A binder at this site on the putative pre-16S rRNA nuclease of Neisseria meningitidis serogroup B faces a mixed surface. Leucines, valines and aromatic rings lie among charged side chains and exposed backbone, so the greasy parts have to be covered without stranding the polar groups beside them.

Target sequence: MHKIPKGTALAFDFGEARIGVAQGDAELGLSHPLSTVTGGSNDEKFAAIAKLVQEWQPRYFVVGLPVHTDGTKHEMTHLSRKFGRRLNGRFNLPVYWVDERLSSVYAESLLSEAQVFGKKRKSVLDQVAAQAILHGFFEGGPAECFNGREG

The starting design, a helical minibinder of 90 residues: SKEDEELKREIREYIKETEEIIKELKKFMRENGYYGDNKMVKEIEELFEELKEKFRKGGDLRRLALGAKMLKQRFKWIFNLAKDVVEENQ

This is the structural model for those sequences.
Amino acid sequence: MHKIPKGTALAFDFGEARIGVAQGDAELGLSHPLSTVTGGSNDEKFAAIAKLVQEWQPRYFVVGLPVHTDGTKHEMTHLSRKFGRRLNGRFNLPVYWVDERLSSVYAESLLSEAQVFGKKRKSVLDQVAAQAILHGFFEGGPAECFNGREG
Amino acid sequence: SKEDEELKREIREYIKETEEIIKELKKFMRENGYYGDNKMVKEIEELFEELKEKFRKGGDLRRLALGAKMLKQRFKWIFNLAKDVVEENQ
């Protein structure tokens, strides 16, 4: 069991083409899917993320670590870690990486209900996946923390 | 205090806006053939009622304002999803 930071979090389901985003607060016991970040360049993507940071005033970030994917897990794991380090560098907030294999029953329920609406849109699924990552973090799943301010 | 009065105004505004979103969502769902209780909507409505009760009891205003904003966003997200489903089926 680990201590969950106070304040609002933004959570990310990182992908090269699309980044699913969710927001939540552990003390309130609330989370919600938020948006999907797209764009060709890192600057475009981070400009979109900056607007979300401005609106929701997060105190930390949560990023999923994909593992056991279709044989590309080393590359995507490295890219997700790089993304988290960039979040820390741009916004000066702690980042937690969460193993995506440890989804909760609640997170699976959210994904099933999104599909019951008849939506198989990738952006919706990305946002629900980000919410699932955040919910798993709130339940105390294993997480790796990075905060450049310590160094 | 001025901060407390501003937070109360903000909470009332989020609640009012959320109630309108819920009303419009349910009307939209009925008009487009999505009848009955949706589990996702019902679960969030229960959280919304709990927030309104805490506000009436005089809970932590900063937390309530954040919670109200989050619940409004969650209902907006559901409504946008419902609109996308209808649009895709046309």
């Amino acid at each position: 069991m680990h201590k969950i930071p106070k304040g609002t979090a933004l959570a990310f389901d990182f992908g090269e083409a699309r980044i699913g985003v969710a927001q939540g607060d552990a003390e309130l016991g609330l989370s919600h899917p938020l948006s999907t970040v797209t764009g060709g360049s890192n600057d475009e993507k981070f400009a979109a993320i900056a607007k979300l940071v401005q609106e929701w005033q997060p105190r930390y970030f949560v990023v999923g670590l994909p593992v056991h994917t279709d044989g590309t897990k080393h590359e995507m794991t490295h890219l997700s870690r790089k993304f988290g380090r960039r979040l820390n560098g741009r916004f000066n907030l702690p980042v937690y990486w969460v193993d995506e294999r440890l989804s909760s029953v609640y997170a699976e329920s959210l994904l099933s209900e999104a599909q019951v609406f008849g939506k198989k849109r990738k952006s919706v699924l990305d946002q629900v996946a980000a919410q699932a990552i955040l919910h798993g973090f709130f339940e105390g799943g294993p997480a790796e923390c990075f905060n450049g301010r310590e160094g | 205090s001025k901060e407390d009065e501003e937070l109360k105004r903000e909470i009332r505004e989020y609640i009012k806006e959320t109630e309108e979103i819920i009303k419009e969502l349910k009307k939209f769902m009925r008009e487009n053939g999505y009848y009955g209780d949706n589990k996702m909507v019902k679960e969030i409505e229960e959280l919304f009622e709990e927030l309104k009760e805490k506000f009436r009891k005089g809970g932590d205003l900063r937390r309530l304002a954040l919670g109200a904003k989050m619940l409004k966003q969650r209902f907006k997200w559901i409504f946008n999803l419902a609109k996308d489903v209808v649009e895709e089926n046309q």

All structures here were predicted, and every effect on binding was computed from those models rather than measured. Each variant was made from, and compared with, the best design so far, called the baseline. Edited residues always belong to the binder.

## Variant 1: L47I, K69I, D84R

L47, on helix 2, grazed the target's L30. On helix 3, K69 hydrogen-bonded to the backbone of target E55 and lay against W56, while D84 touched target R121. Changing all three was predicted to weaken binding greatly, and the binder could not be placed reliably. A lost hydrogen bond or repulsion between arginines may have contributed.

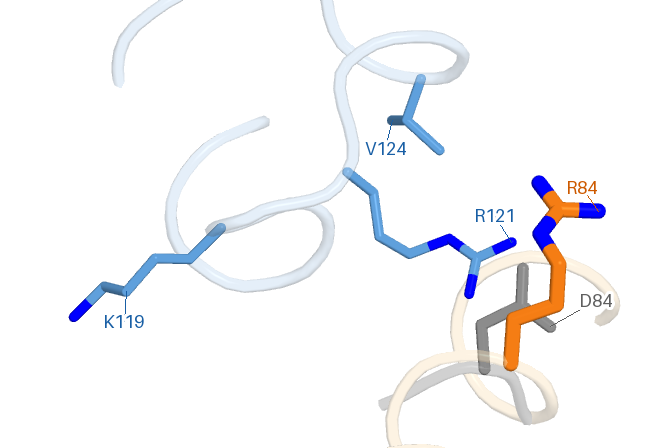
D84R near target K119, R121 and V124, with the old side chain gray, the new one orange and target residues blue. Only one of the repeated predictions is pictured each time, with dashes for its possible hydrogen bonds; a bond that most other predictions lack is treated as absent in the text.

## Variant 2: N38Y, R63Y, L81Q

N38, on helix 2, brushed target F117. On helix 3, R63 formed a salt bridge with target E27, and L81 covered target F117 and V124. The combination was computed to be unfavorable. Y38 found no lasting partner, Y63 rested on target E27 and L28, and Q81 kept only F117. Polar glutamine may have suited that greasy patch poorly, though its effect was not isolated.

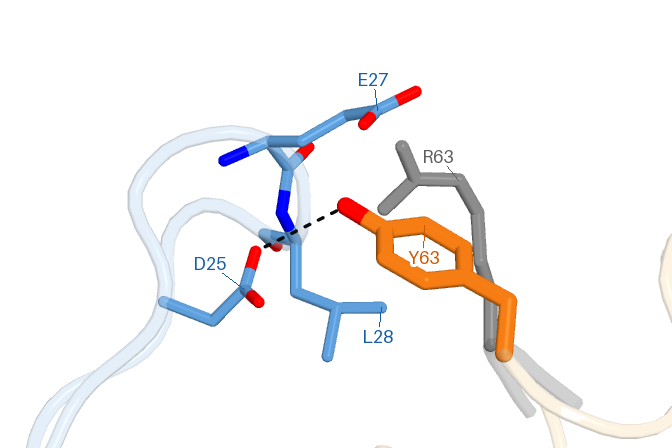
R63Y beside target D25, E27 and L28.

## Variant 3: M40L, D84E, V85I

These conservative edits replaced helix 2's M40, which touched target E113 and F117, and helix 3's D84 and V85, which touched target R121 and F117 respectively. Predicted binding was essentially unchanged. L40 only skimmed E113, but I85 stayed on F117 and E84 made a backbone hydrogen bond with R121, so small gains and losses may have canceled. The edits were not kept.

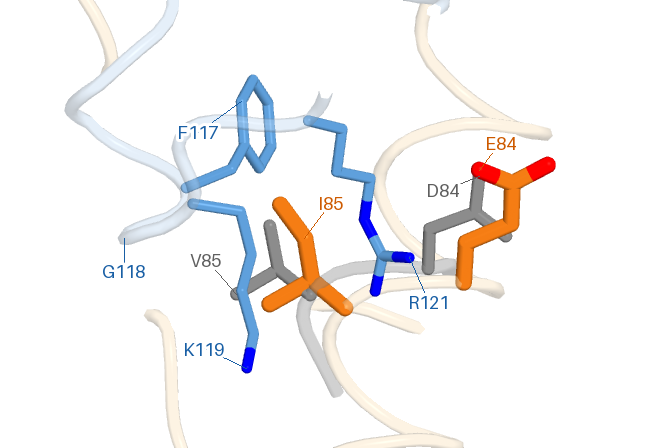
V85I and D84E with target F117, K119 and R121.

## Variant 4: N38Y, L66Y, E88D

N38 had only a glancing contact with target F117. On helix 3, L66 sat against target D25 and L28, and E88 formed salt bridges with target K119 and R121. Together the edits were predicted to weaken binding. Y66 reached target T8, L28 and W56 and hydrogen-bonded to the G24 backbone, but D88 held only R121 and Y38 nothing steady. The tyrosine at 66 may have crowded its neighbors, since binder Q73 lost touch with target H32.

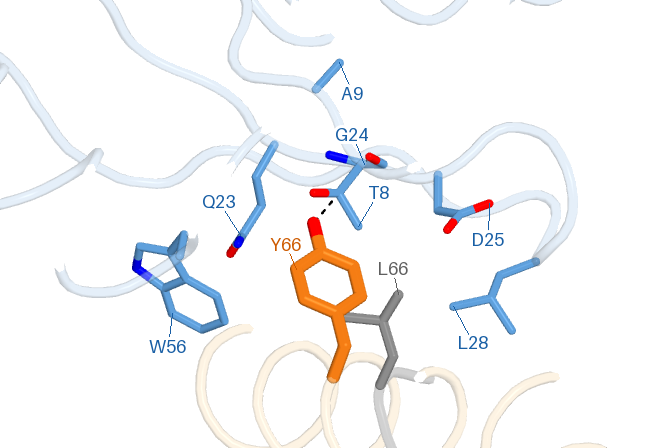
L66Y among target T8, G24, D25, L28 and W56.

## Variant 5: M70Q

M70, in the middle of helix 3, nestled among target Q23, G24, D25, L30, H32 and W56. This single edit was computed to be strongly unfavorable. Glutamine gained a hydrogen bond to Q23 but let go of G24 and D25. The two side chains are similar in length, so the likely cost was burying an amide where a flexible, nonpolar group had fitted.

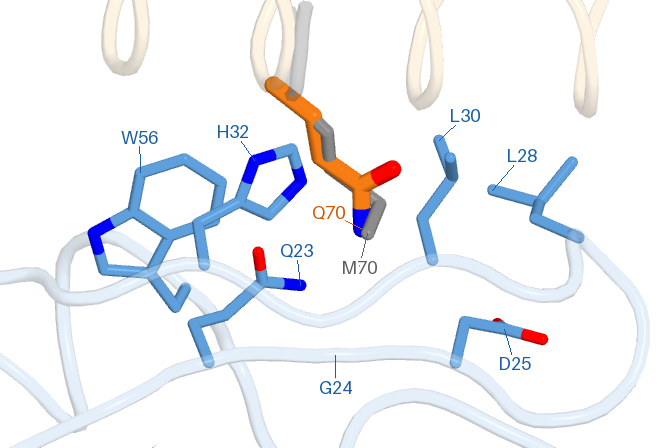
M70Q surrounded by target Q23, G24, D25, L30, H32 and W56.

## Variant 6: N38H, K69Y, W77S

W77, on helix 3, lay across target P33, V124 and V128 and hydrogen-bonded to Q127. K69 met target E55 and W56, and N38 grazed target F117. Replacing them was predicted to weaken binding sharply, leaving no dependable model of the complex. Removing the large indole ring was a plausible cause, although the other edits could have shared the blame.

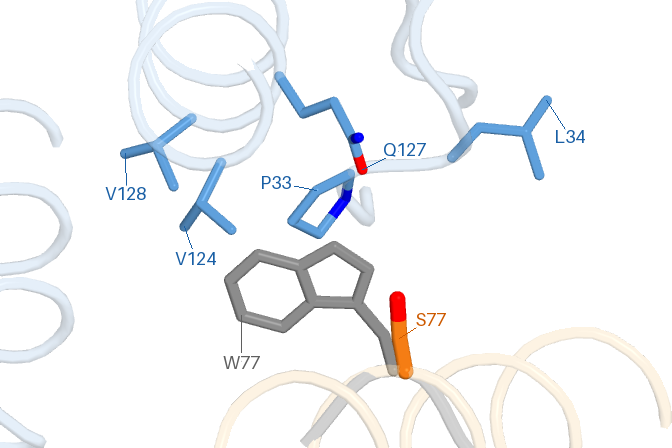
W77S, laid onto the baseline's pose, with target P33, V124, Q127 and V128.

## Variant 7: R74I

Helix 3's R74 ran along target H32 and P33 and hydrogen-bonded to the S31 backbone. Isoleucine here was computed to be unfavorable. It touched only H32, the binder shifted, and binder M70 and Q73 both came away from that histidine. The shift suggests that a stiff, branched side chain fitted awkwardly, so the lost hydrogen bond need not have been the cause.

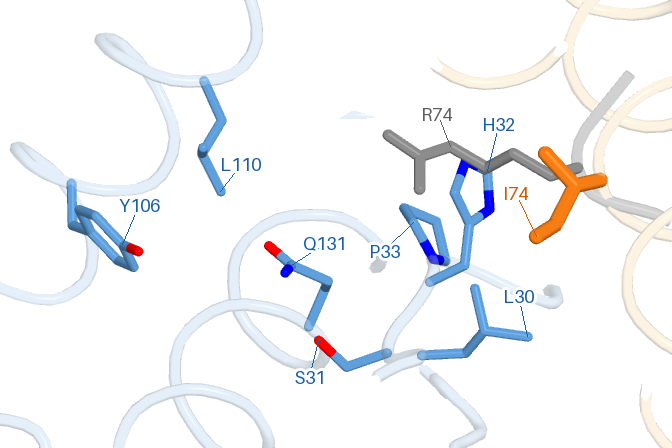
R74I next to target S31, H32 and P33.

## Variant 8: E88V

Near the end of helix 3, E88 paired with target K119 and R121. Swapping it for valine made little difference to predicted binding, and the baseline stayed. V88 had no consistent target contact. Exposed salt bridges compete with water and often contribute little, which may have been the case here.

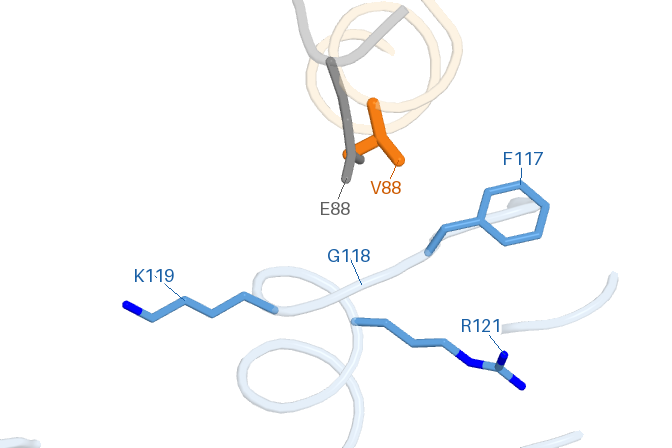
E88V near target F117, K119 and R121.

## Variant 9: G67I, K69Y, M70Q

G67, on helix 3, lay just within reach of target L28 and L30. K69 held target E55 and W56, and M70 filled the space between target Q23, L30 and W56. The computed effect was highly unfavorable, and no trustworthy binding arrangement emerged. M70Q had been damaging alone and could account for this, leaving the roles of the other edits unknown.

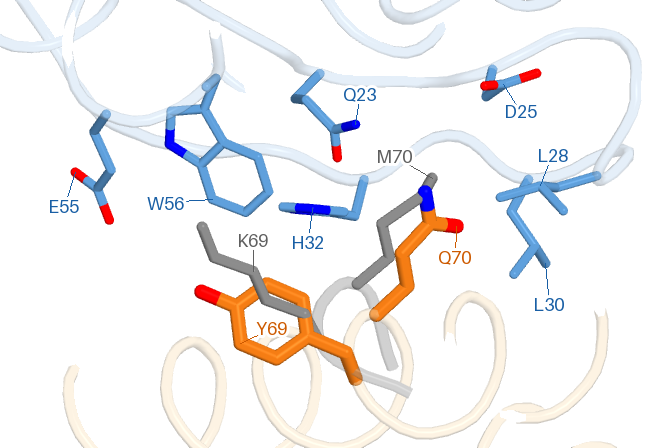
M70Q and K69Y with target Q23, L30, H32, E55 and W56.

## Variant 10: K69N, L71S, D84K

K69 bonded to the target's E55 backbone, L71 on the same helix lightly touched target L30, and D84 rested on target R121. This set was predicted to weaken binding severely, and the complex was too uncertain to read contacts from. As in variant 1, the edits removed K69 and put a positive charge at 84, so either remained a suspect.

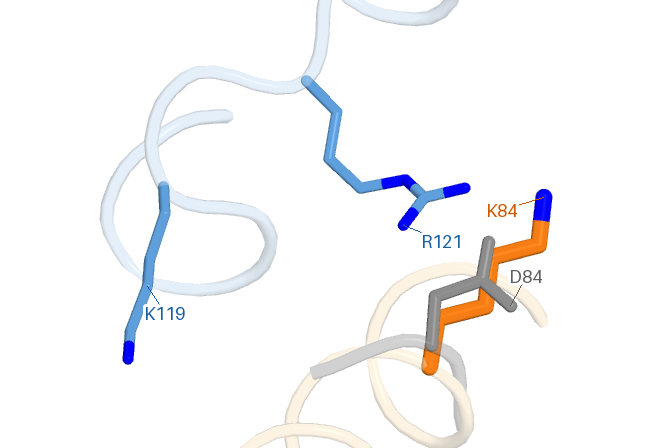
D84K beside target K119 and R121.

## Variant 11: R63L

R63 leaned on target E27 and formed a salt bridge with it. Leucine was predicted to strengthen binding, and this variant became the baseline. L63 still touched E27 and also reached target L28, so nonpolar contact with this loop was apparently worth more than the charge pair. Tyrosine had made similar contacts in variant 2, where its bulk or the accompanying edits may have hidden any benefit.

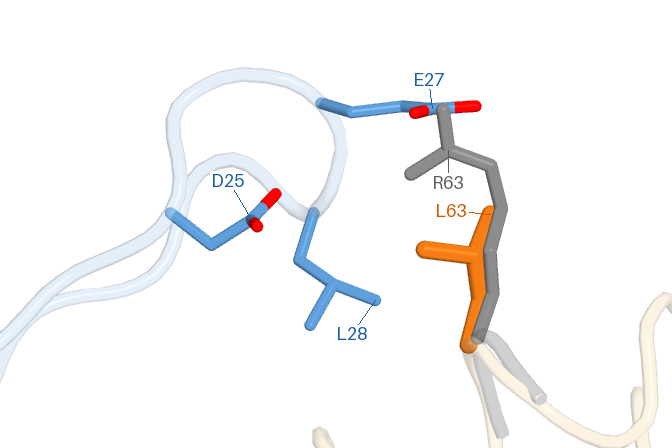
R63L with target D25, E27 and L28.

## Variant 12: W77D

W77 spanned target P33, V124 and V128 while hydrogen-bonding to Q127. On its own, aspartate was computed to be very unfavorable, and the binder's position became uncertain. A short, charged side chain probably could not replace a broad ring on this nonpolar surface, which supported the suspicion raised by variant 6.

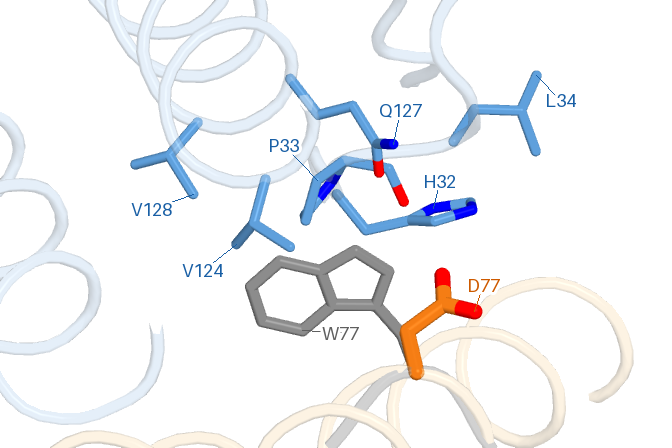
W77D facing target P33, L34, V124, Q127 and V128.

## Variant 13: E88I

In the new baseline, E88 had a salt bridge to target R121. Isoleucine left predicted binding about where it was and was not adopted. I88 lay against R121, while a few contacts elsewhere slipped, including that of binder M40 with target F117. As with valine, the charge at 88 appeared dispensable.

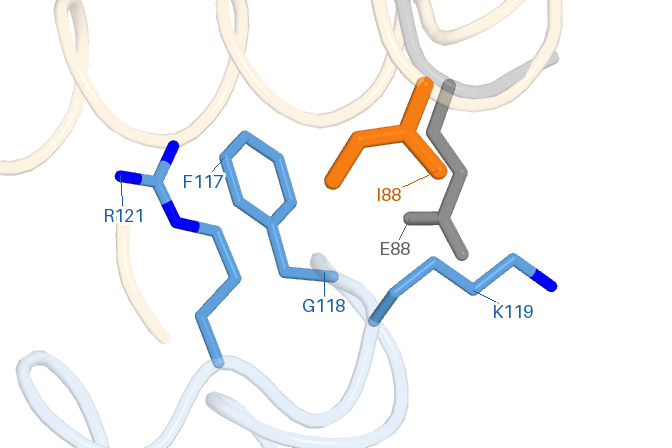
E88I alongside target F117, K119 and R121.

## Variant 14: M70L, L71Y, D84E

M70 contacted target Q23, G24, L30, H32 and W56, L71 skimmed target L30, and D84 had a backbone hydrogen bond with target R121. The variant was computed to be unfavorable. L70 lost G24, Y71 settled on L30 and H32, and E84 formed a salt bridge with R121, while binder L47 came off L30. Branched leucine may have fitted less well than methionine, or the tyrosine may have displaced L47.

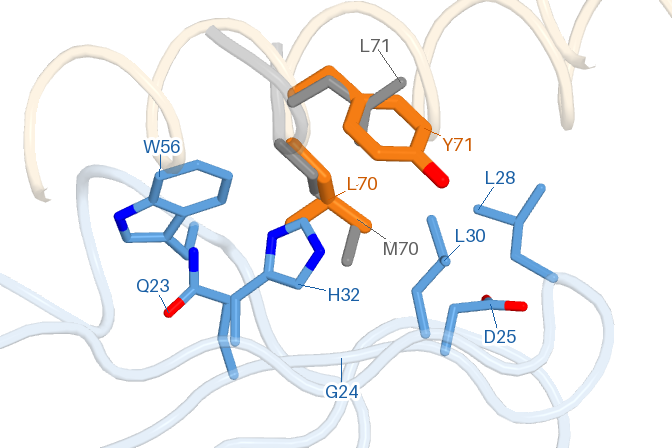
M70L and L71Y among target Q23, G24, L30, H32 and W56.

## Variant 15: Q73I

Q73, on helix 3, rested against target W56. The change to isoleucine was computed to be roughly neutral and was not carried forward. I73 kept W56 and added target H32 with no evident benefit, suggesting a position that tolerated both polar and nonpolar side chains.

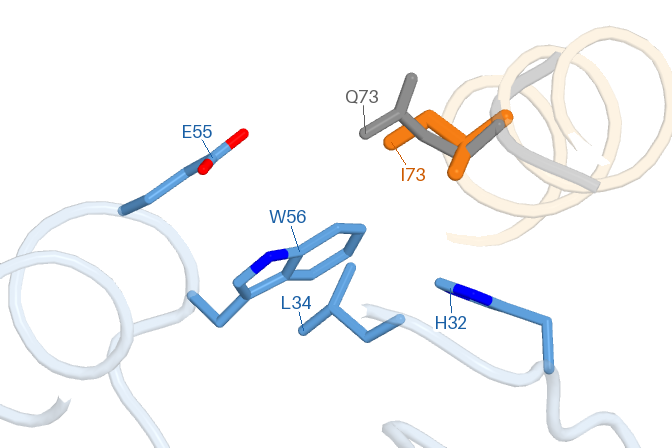
Q73I near target H32, L34 and W56.

## Variant 16: K39N, Q73S, R74G

Helix 2's K39 touched target E113, Q73 touched target W56, and R74 lay along target H32 and P33. Shortening all three hardly moved predicted binding, so the baseline stood. S73 still met W56, while N39 and G74 kept only faint contact with E113 and H32 respectively. Arginine thus seemed unnecessary at 74, pointing to shape as isoleucine's earlier problem.

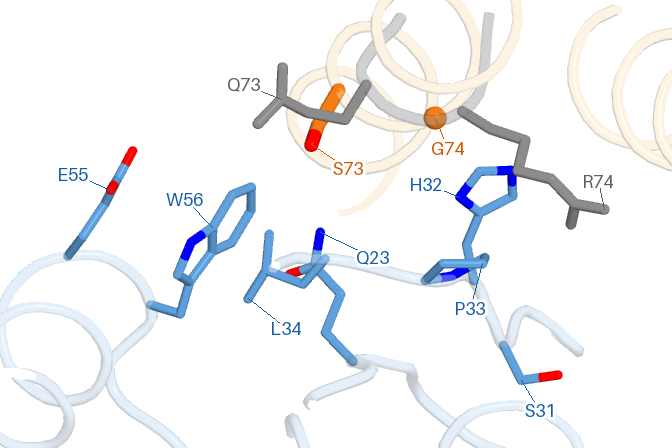
Q73S and R74G with target S31, H32, P33 and W56.

## Variant 17: D37V, L47K, R74G

D37 sat in a binder loop with no regular target partner, L47 lay on target L30, and R74 on target H32 and P33. These edits were predicted to strengthen binding greatly, and all three joined R63L in the baseline.

K47 kept the L30 contact and added a hydrogen bond to the target's G29 backbone, a pairing suited to lysine's greasy stem and polar tip. V37 grazed target A114, and G74 grazed H32. Elsewhere, binder Y34 gained contact and a hydrogen bond with the A114 backbone, and binder M40 traded target F117 for L110. Since R74G had brought no net gain in variant 16, the other edits or the combination probably mattered, but none was tested alone.

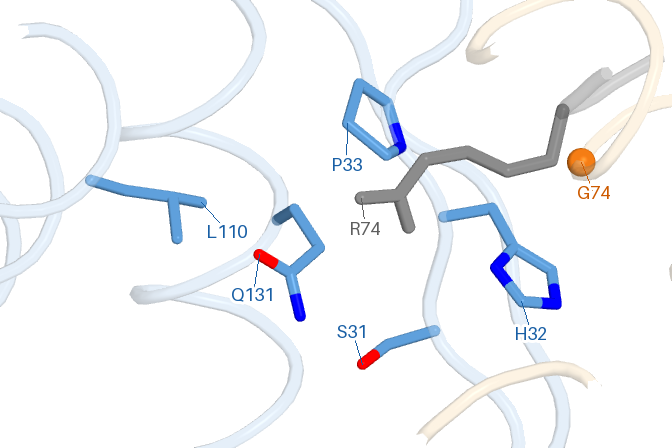
R74G near target S31, H32, P33 and L110.

## Variant 18: L66A, L71E, W77S

L66 and L71 now covered target L28 and L30 respectively, and W77 touched target P33, L34, V124 and V128 while bonding to Q127. Replacing them was computed to be unfavorable. A66 lost its contact, E71 stayed on L30, and S77 held only P33, with a hydrogen bond to its backbone. That bond probably could not repay the lost nonpolar contact, and binder K47's bond to target G29 also disappeared.

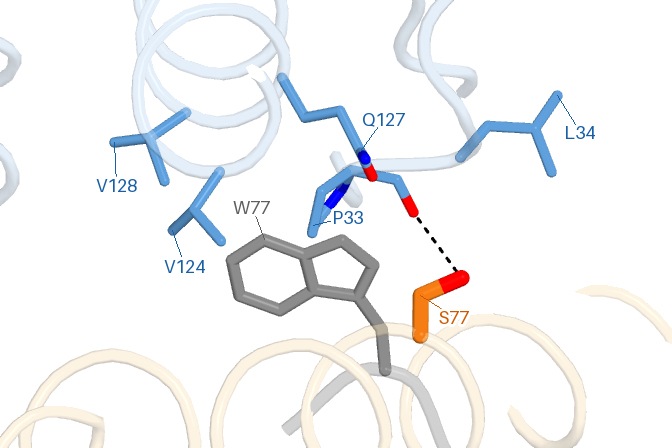
W77S opposite target P33, L34, V124, Q127 and V128.

## What the target wants

The best design overall was variant 17, carrying D37V, L47K, R63L and R74G. It was predicted to bind far better than the start, with a confidently modelled interface.

Final sequence: SKEDEELKREIREYIKETEEIIKELKKFMRENGYYGVNKMVKEIEEKFEELKEKFRKGGDLRLLALGAKMLKQGFKWIFNLAKDVVEENQ

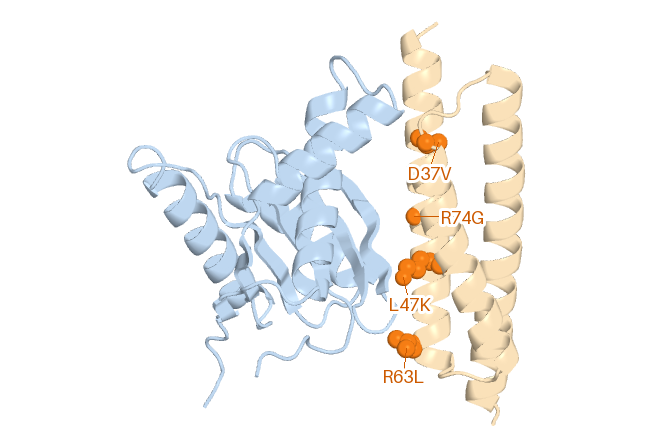
The final complex, with the target pale blue, the binder pale orange and side chains that differ from the start as orange spheres.

The predictions favor two anchors on binder helix 3: a flexible, nonpolar methionine at 70 among target Q23, L30 and W56, and a tryptophan at 77 covering target P33, V124 and V128 and bonding to Q127. They also prefer leucine to arginine at 63, beside target L28. Leucines at 66, 71 and 81 and backbone-bonding lysines at 47 and 69 belong to the favored pattern too, as do V37 and G74, though that evidence came only from combined edits.

Binder positions 73 and 88 appear tolerant. The predictions argue against glutamine at 70, small polar or charged residues at 77 and branched isoleucine at 74, and more tentatively against a positive charge at 84, where the final aspartate paired with target K120. Overall, they favor well-fitted nonpolar contacts edged by hydrogen bonds to the target's backbone.